The starting design is a nanobody that sits against a largely helical face of a metal-dependent phosphohydrolase from Clostridium.

Target: MISPTITNQFNNNIEICKTLKILQTIKEKDINTYNHSVNVAKLTYDYCVYYDLDNKGNIFLSALLHDTGKIFIDPVILNKPGKLTNMEFSKIQQHPILGYEFLKQHNMGEYISQAALLHHICEDNKGGYPKFNIAKPDYIRLISICDSFEVMTCNNRLYQNRISTLKALEEIENNIGIQFNSRIANKFIDWIKDTQ

Starting nanobody: QVQLQESGGGLVQAGGSLRLSCAASERIFRRYDMGWFRQAPGREREFLAQIFPYEGFTYYAESVKDRTTISRDNAKNTVYLEMNNLNADDTGIYFCAAQEEIGEMEEDEVDYWGQGTQVTVSS

Predicted starting complex, target first:
């Protein structure tokens, strides 16, 4: 009965309680953000299981809470059909910093909080937001890919821009070295093709 | 159609322990939060514990967390509830529950209930 300490880490009632309360706040503010966040977390977790990664629990929680900062953005802007003005997009671009600060204030730790901060930074450091010159950890590279894939393939009735799995994988592949890390993106593509 | 099936109830002596099992269909077990409620005579159902399919994260009601363990066996598609140091107030019907929505289990958000299994604590 010498269970790994890692299993005991995931039985922290306080951390799970905080996560569930934050997730409820997201749901009450914007059901679309809640559904997206859950879908990204499930997708990210399934990747972790397929490749038998370490720390899958913290990666799951990081993905689940990556968009927390959207609770501070006007739902009218978040759910606007069609193109956003530059000002509206600038407001949405604040969610990584707002999410990071919120999660830190709730003592969710750097691992989980950092995913909120960095998930929109591009691999080439030329696009994305916020503007930091930093290399993302692999678990955040994965969350970034899962985030984009979910957006492209989700049946989101507001935008009606859903594309097929194969077209979404092509889009990911075409953005390797720009938005996405090549090693993680290629593993993601291989996994989806092997299982879907 | 039966999606959740509890077992392990019965008569237990005060100070003893219970171990309940809930066998679930593979579809539910893989994707649903699973948990346990209980209902004492004349009372509303009380949340006890839940376990997530994602890394087996657990969440316990404050009133029972110090003597309760929820666990899962992936090979058997089964969730277990163990509770120690039982007393008369633990007498009631224990229900397995499954909820697809990620969040605290709430009675009105539960998608599937088991039939319930009686636990009776005697002195």
């Amino acid at each position: 009965m010498i269970s790994p300490t890692i299993t005991n880490q995931f039985n922290n009632n306080i951390e799970i309680c905080k996560t569930l309360k934050i997730l409820q706040t997201i749901k009450e503010k914007d059901i679309n953000t809640y559904n997206h966040s859950v879908n990204v977390a499930k997708l990210t977790y399934d990747y972790c299981v397929y490749y038998d990664l370490d720390n899958k629990g913290n990666i799951f929680l990081s993905a689940l809470l990556h968009d927390t900062g959207k609770i501070f953005i006007d739902p009218v802007i978040l759910n606007k059909p069609g193109k956003l003005t530059n000002m509206e997009f600038s407001k949405i671009q604040q969610h990584p910093i707002l999410g990071y600060e919120f999660l830190k204030q709730h003592n969710m730790g750097e691992y989980i909080s950092q995913a909120a901060l960095l998930h929109h930074i591009c691999e080439d450091n030329k696009g994305g937001y916020p503007k930091f010159n930093i290399a993302k950890p692999d678990y955040i590279r994965l969350i970034s890919i899962c985030d984009s894939f979910e957006v492209m393939t989700c049946n989101n009735r507001l935008y009606q821009n859903r594309i097929s799995t194969l077209k979404a994988l092509e889009e990911i592949e075409n953005n390797i070295g720009i938005q996405f890390n090549s090693r993680i993106a290629n593993k993601f593509i291989d996994w989806i093709k092997d299982t879907q | 159609q039966v999606q959740l099936q509890e077992s392990g109830g019965g008569l237990v002596q005060a100070g003893g322990s219970l171990r309940l099992s809930c066998a679930a269909s593979e579809r539910i077990f893989r994707r649903y939060d699973m948990g346990w409620f209980r209902q004492a005579p004349g009372r509303e159902r009380e949340f006890l514990a839940q376990i997530f399919p994602y890394e087996g994260f657990t969440y316990y009601a404050e009133s029972v967390k110090d003597r309760t363990t929820i666990s899962r066996d992936n090979a058997k598609n089964t969730v277990y509830l163990e509770m120690n140091n039982l007393n008369a107030d633990d007498t009631g019907i224990y229900f397995c529950a499954a909820q697809e929505e990620i969040g605290e289990m709430e009675e009105d958000e539960v998608d599937y209930w088991g039939q319930g299994t009686q636990v009776t604590v005697s002195s």

Residues are numbered sequentially along each chain, not by an antibody scheme. The nanobody's CDR2 spreads over target I16, L20, Y45, F60 and L61, while its CDR3 reaches target L23, K27, Y34 and V38. All structures and binding outcomes here are computed, not measured. Each mutant is built from and compared with the template, the best design so far.

Binder Y54 rests on target K42, Y45 and F60, binder F57 on target I16, G57 and L61, and binder P53 grazes target Y45. What do P53A, Y54W and F57V do together?

Result: They are predicted to be very harmful, leaving no reliable pose. Resizing two aromatic contacts may spoil the fit, but no single edit can be blamed.

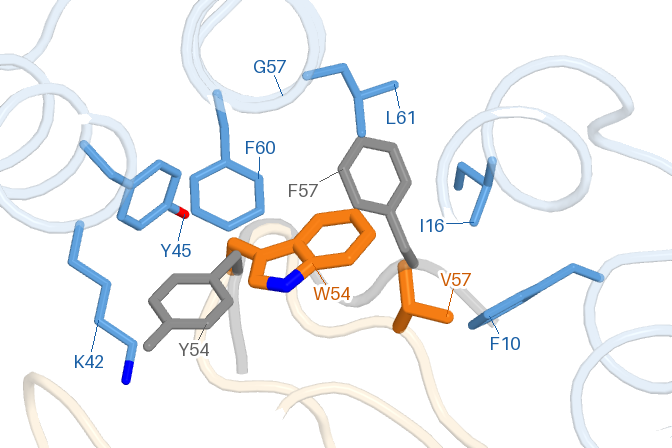
Y54W and F57V near target I16, Y45 and F60, with old side chains gray, new ones orange and target residues blue. Each close-up shows one of several predicted models, with close polar atoms joined by dashes; some don't hold up in repeat predictions, and the text doesn't count them.

Binder F52 lies against target I16 and L20. How does F52Y fare?

Result: It is predicted to impair binding severely, and the nanobody cannot be placed with confidence. The added hydroxyl probably sheds water without finding a partner among these nonpolar residues.

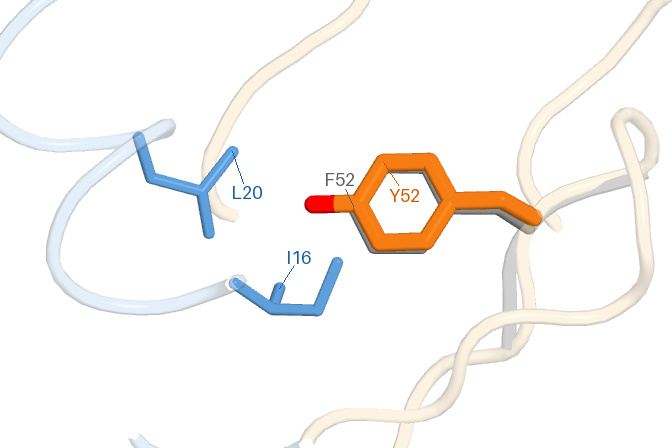
F52Y beside target I16 and L20.

What if F52W puts a larger ring against the same target pair, I16 and L20?

Result: This mutant is inferior by the score. The pose shifts, W52 meets target L20, F60 and L64, and binder I102 picks up target K42. The indole apparently fits only by displacing the nanobody.

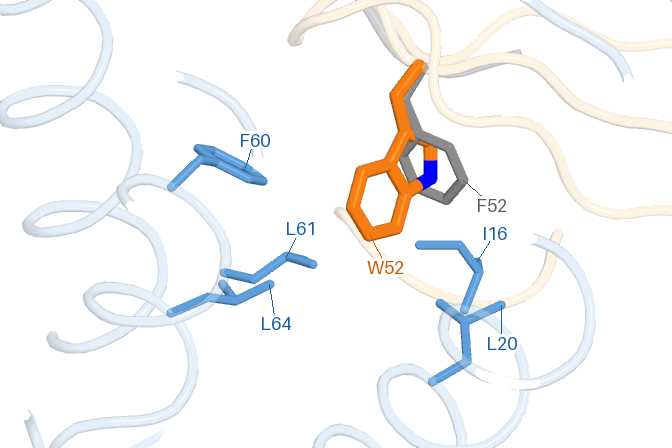
F52W among target I16, L20, F60 and L64.

Binder E55 hydrogen-bonds to target Y45, including through backbone, and lies against target Y45, K56 and G57. What follows from E55T?

Result: The edit is predicted to be highly damaging, and no dependable pose emerges. A short, branched threonine probably cannot reproduce glutamate's reach.

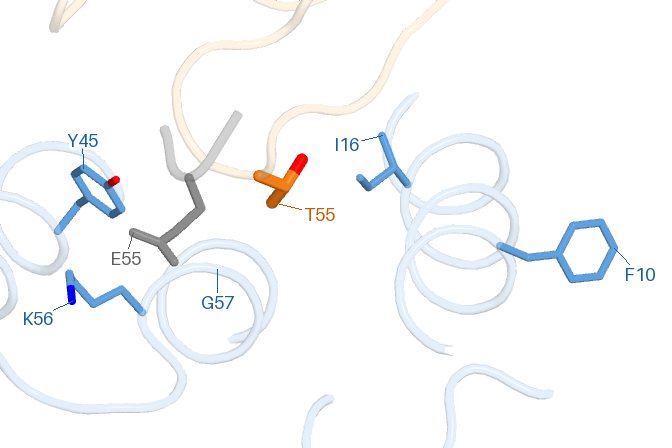
E55T near target Y45, K56 and G57.

Binder G56 makes no lasting contact with the target. What is the effect of G56L?

Result: The mutant is far inferior by the score. L56 makes no lasting contact either, so contacts do not explain the loss. Glycine may permit a loop shape that leucine resists.

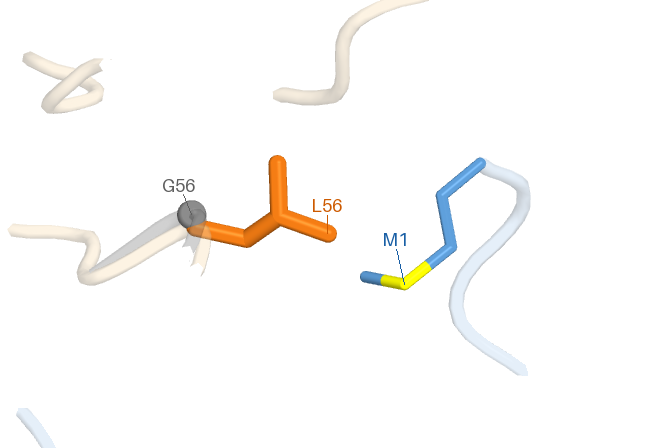
G56L with target M1.

Binder R31 forms a salt bridge with target D46, while binder Y54 and F57 cover the patches around target Y45 and I16. How does the combination R31H, Y54F and F57Y compare?

Result: It is predicted to impair binding greatly and yields no trustworthy pose. Losing the charge, removing one hydroxyl or adding another could each contribute.

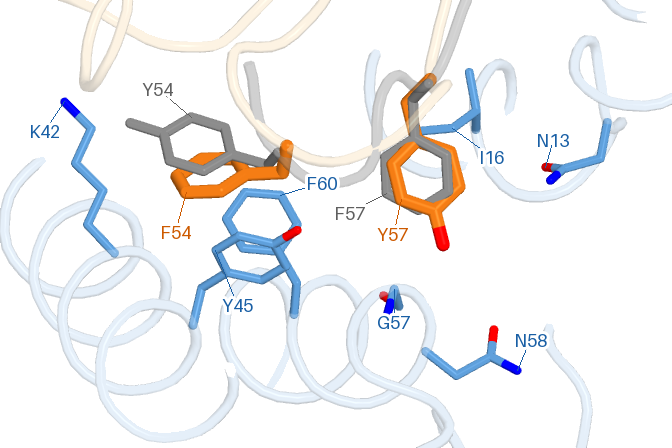
Y54F and F57Y near target I16, K42, Y45 and F60.

Binder Y59 contacts target N13, C17 and L20. That leucine also supports binder E104 and brushes binder G103. What happens with Y59T, G103V and E104P?

Result: The set is predicted to be helpful and becomes the template. T59 meets target I16 and C17, V103 meets target Q24 and Y34, and P104 covers target L20, K21 and Q24. Binder E101 gains a hydrogen bond to target Y34. Broader packing and a stiffer CDR3 may explain the gain, though the edits' shares are unknown.

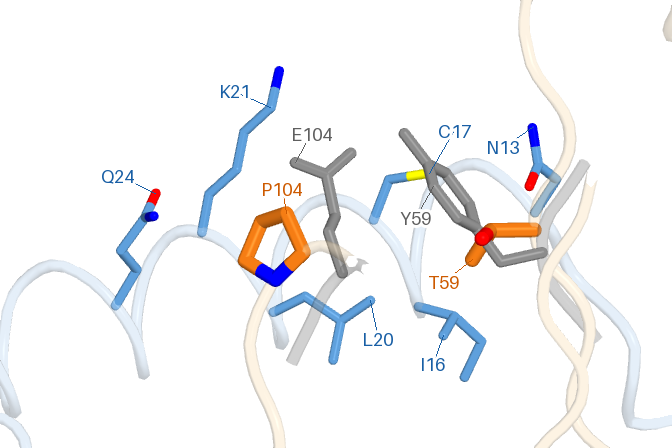
Y59T and E104P along target I16, C17, L20, K21 and Q24.

Binder F52 still leans on target I16 and L20. What does F52L bring?

Result: It is predicted to improve binding and is carried forward. L52 only grazes target F60, so added contact is not the explanation. A smaller nonpolar side chain may let its neighbours settle more comfortably.

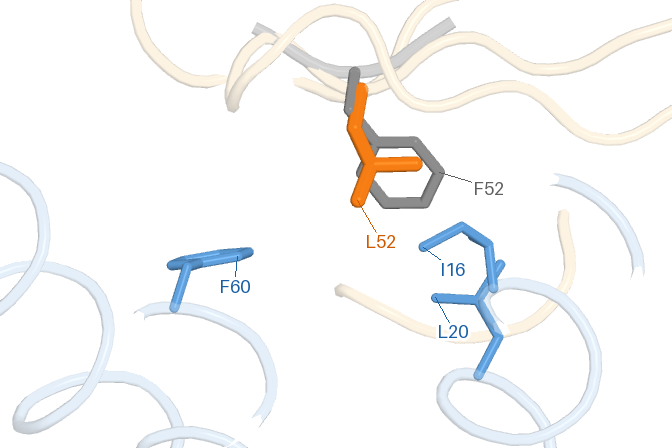
F52L with target I16, L20 and F60.

In this template, binder R31 has no persistent target partner. Does R31K matter?

Result: The mutant is superior by the score and becomes the template. K31 keeps the positive charge and likewise lacks a steady partner, leaving the gain unexplained by contacts.

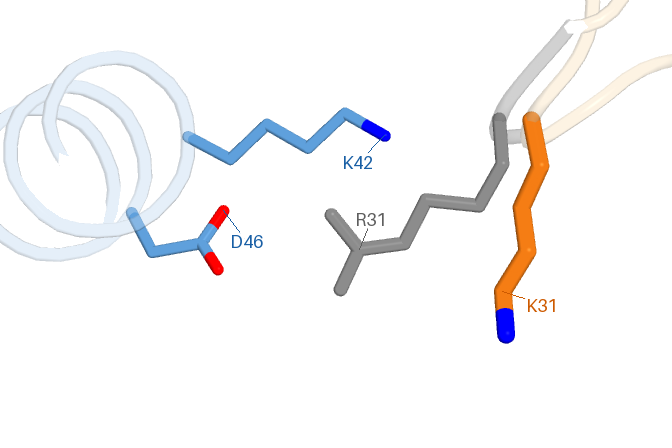
R31K with target K42 and D46.

Binder L52 lightly touches target L20 and F60. How does L52R turn out?

Result: It is predicted to be very damaging, with no reliable placement. Burying a charge here is probably costly, in keeping with the response to tyrosine's hydroxyl.

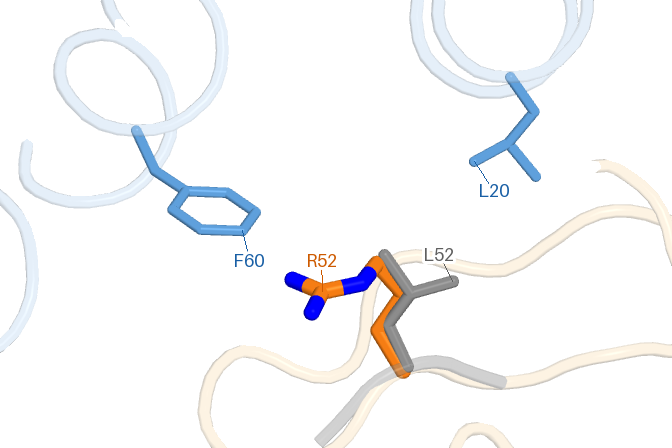
L52R laid onto the template's pose, near target L20 and F60.

The ring of binder Y54 sits against target K42, Y45 and F60. What comes of Y54R?

Result: The edit is predicted to impair binding sharply, and the pose becomes uncertain. Arginine likely sacrifices aromatic packing while bringing positive charge close to target K42.

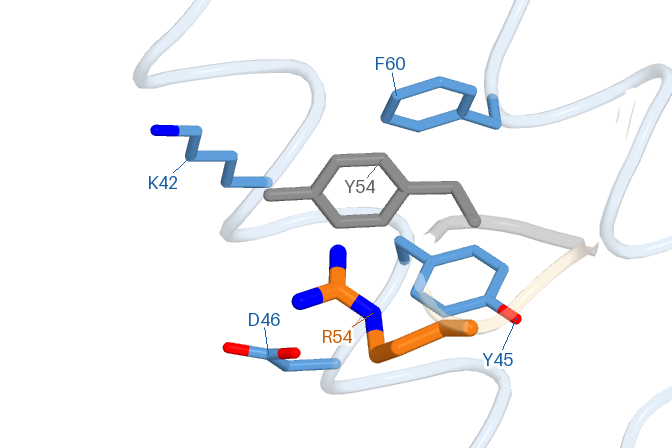
Y54R laid onto the template's pose, near target K42, Y45 and F60.

Binder E55 bonds to target Y45, binder T58 skims target N13 and I16, and binder E106 skims target Q24. What do E55D, T58G and E106Q do?

Result: Together they are predicted to be very harmful, giving no convincing pose. Aspartate may fall short of target Y45, or glycine may loosen CDR2, but the effects cannot be separated.

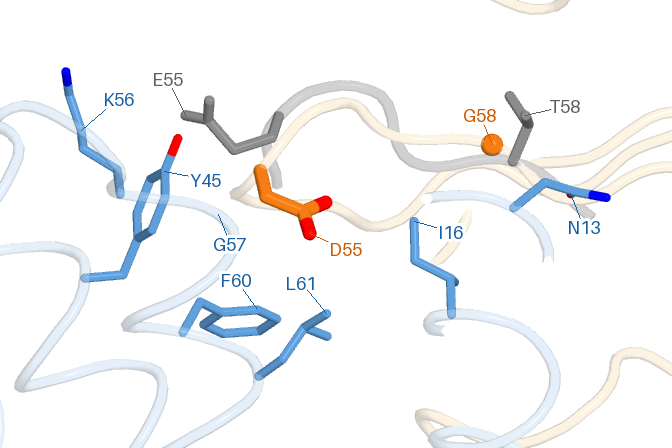
E55D and T58G near target N13, I16, Y45 and K56.

Binder I102 nestles against target L23 and makes a backbone hydrogen bond to target Y34. What changes with I102N?

Result: The mutant is far inferior by the score. The backbone bond survives, but the L23 contact disappears and the pose moves. Binder E55 loses its packing with target K56, binder E101 its packing with target Y34, and binder E109 its salt bridge to target K27. Isoleucine seems to be a hydrophobic anchor that a polar amide cannot replace.

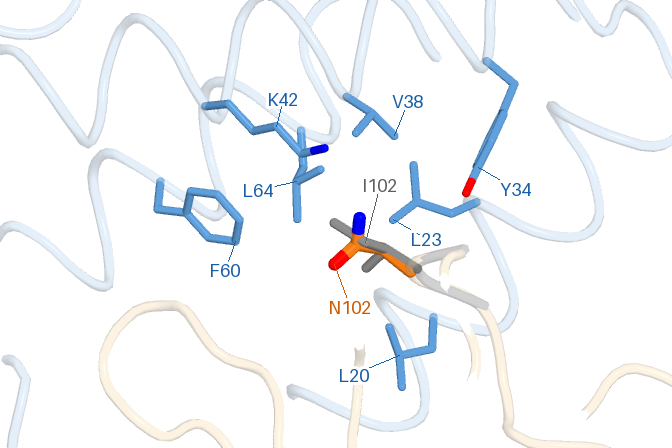
I102N among target L23, Y34 and V38.

Binder E55 engages target Y45, binder V103 touches target Q24 and Y34, and binder P104 covers target L20, K21 and Q24. How do E55T, V103L and P104I fare together?

Result: They are predicted to be severely damaging, with no dependable pose. E55T did similar harm alone in the starting design, so this says little about the CDR3 edits.

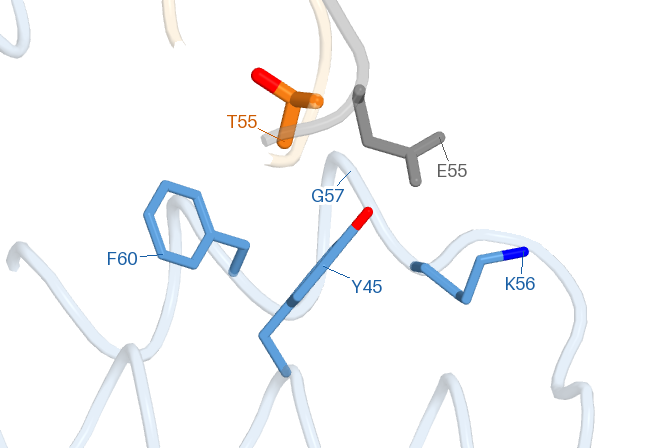
E55T laid onto the template's pose, near target Y45, K56 and G57.

Binder F57 lies over target I16, G57 and L61. What is the effect of F57R?

Result: It is predicted to be strongly harmful, and no clear pose is found. A target glycine flanked by aliphatic residues probably offers a shallow, greasy seat that suits a flat ring better than a charge.

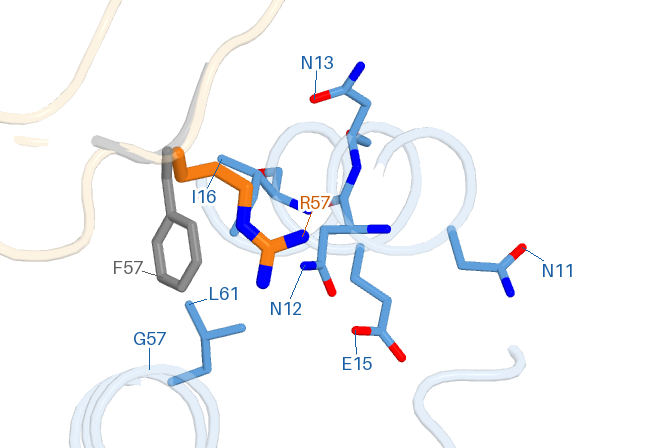
F57R laid onto the template's pose, near target I16, G57 and L61.

Binder P104 fits against target L20, K21 and Q24. How does P104A compare?

Result: It is inferior by the score. A104 merely brushes target L20 and Q24, and binder T59 loses its packing with target I16. Proline's ring probably supplies both contact surface and rigidity.

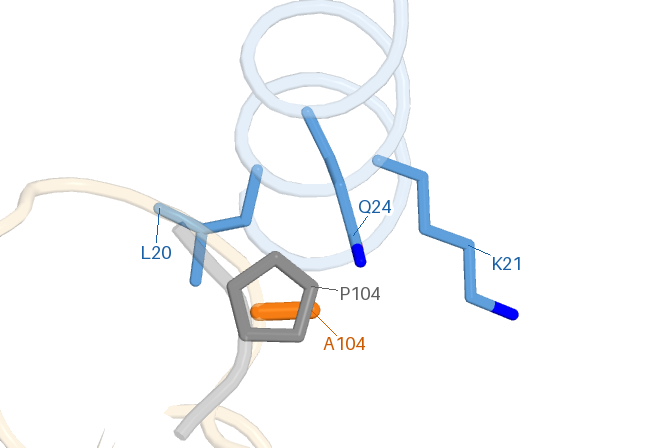
P104A beside target L20, K21 and Q24.

Binder E101 forms a salt bridge with target K27 and rests on target Y34. Binder T58 grazes target N13 and I16, and binder E106 grazes target Q24. What follows from T58V, E101D and E106T?

Result: The set is predicted to be advantageous and is kept. V58 retains the light contacts, D101 keeps the salt bridge without the Y34 packing, and T106 has no stable partner. A shorter acid appears sufficient for target K27, but the contacts do not reveal which edit helps.

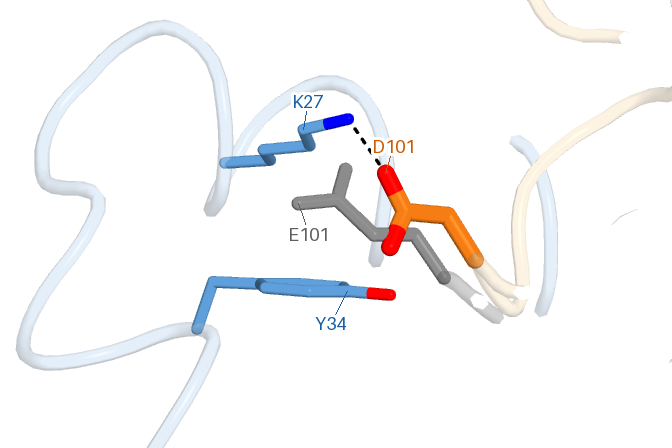
E101D with target K27 and Y34.

This mutant is the best design overall, far superior to the start by the score and with a confidently predicted interface. It carries R31K, F52L, T58V, Y59T, E101D, G103V, E104P and E106T.

Final nanobody: QVQLQESGGGLVQAGGSLRLSCAASERIFRKYDMGWFRQAPGREREFLAQILPYEGFVTYAESVKDRTTISRDNAKNTVYLEMNNLNADDTGIYFCAAQEDIVPMTEDEVDYWGQGTQVTVSS

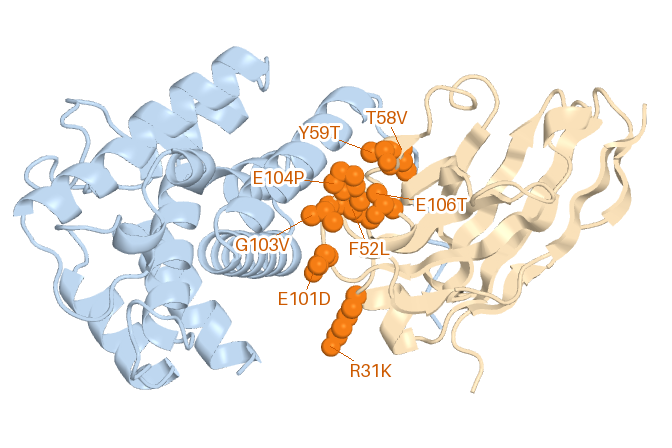
The final complex, with the target pale blue, the binder pale orange and side chains that differ from the start as orange spheres.

In CDR2, the predictions favor a modest nonpolar residue, L52, beside target L20, and a long acid, E55, reaching target Y45. They favor retaining the rings of binder Y54, against target K42, Y45 and F60, and binder F57, against target I16, G57 and L61, with the binder's glycine left at position 56. Binder T59 fits by target I16 and C17, though it is never tested alone.

In CDR3, they favor hydrophobic I102 against target L23 and V38, compact V103 and P104 along the helix bearing target L20 and Q24, and acids at binder positions 101 and 109 to pair with target K27. They argue against extra bulk or polarity at binder position 52, arginine at 52, 54 or 57, a shortened side chain at 55, a polar one at 102, and trimming the proline at 104 to alanine.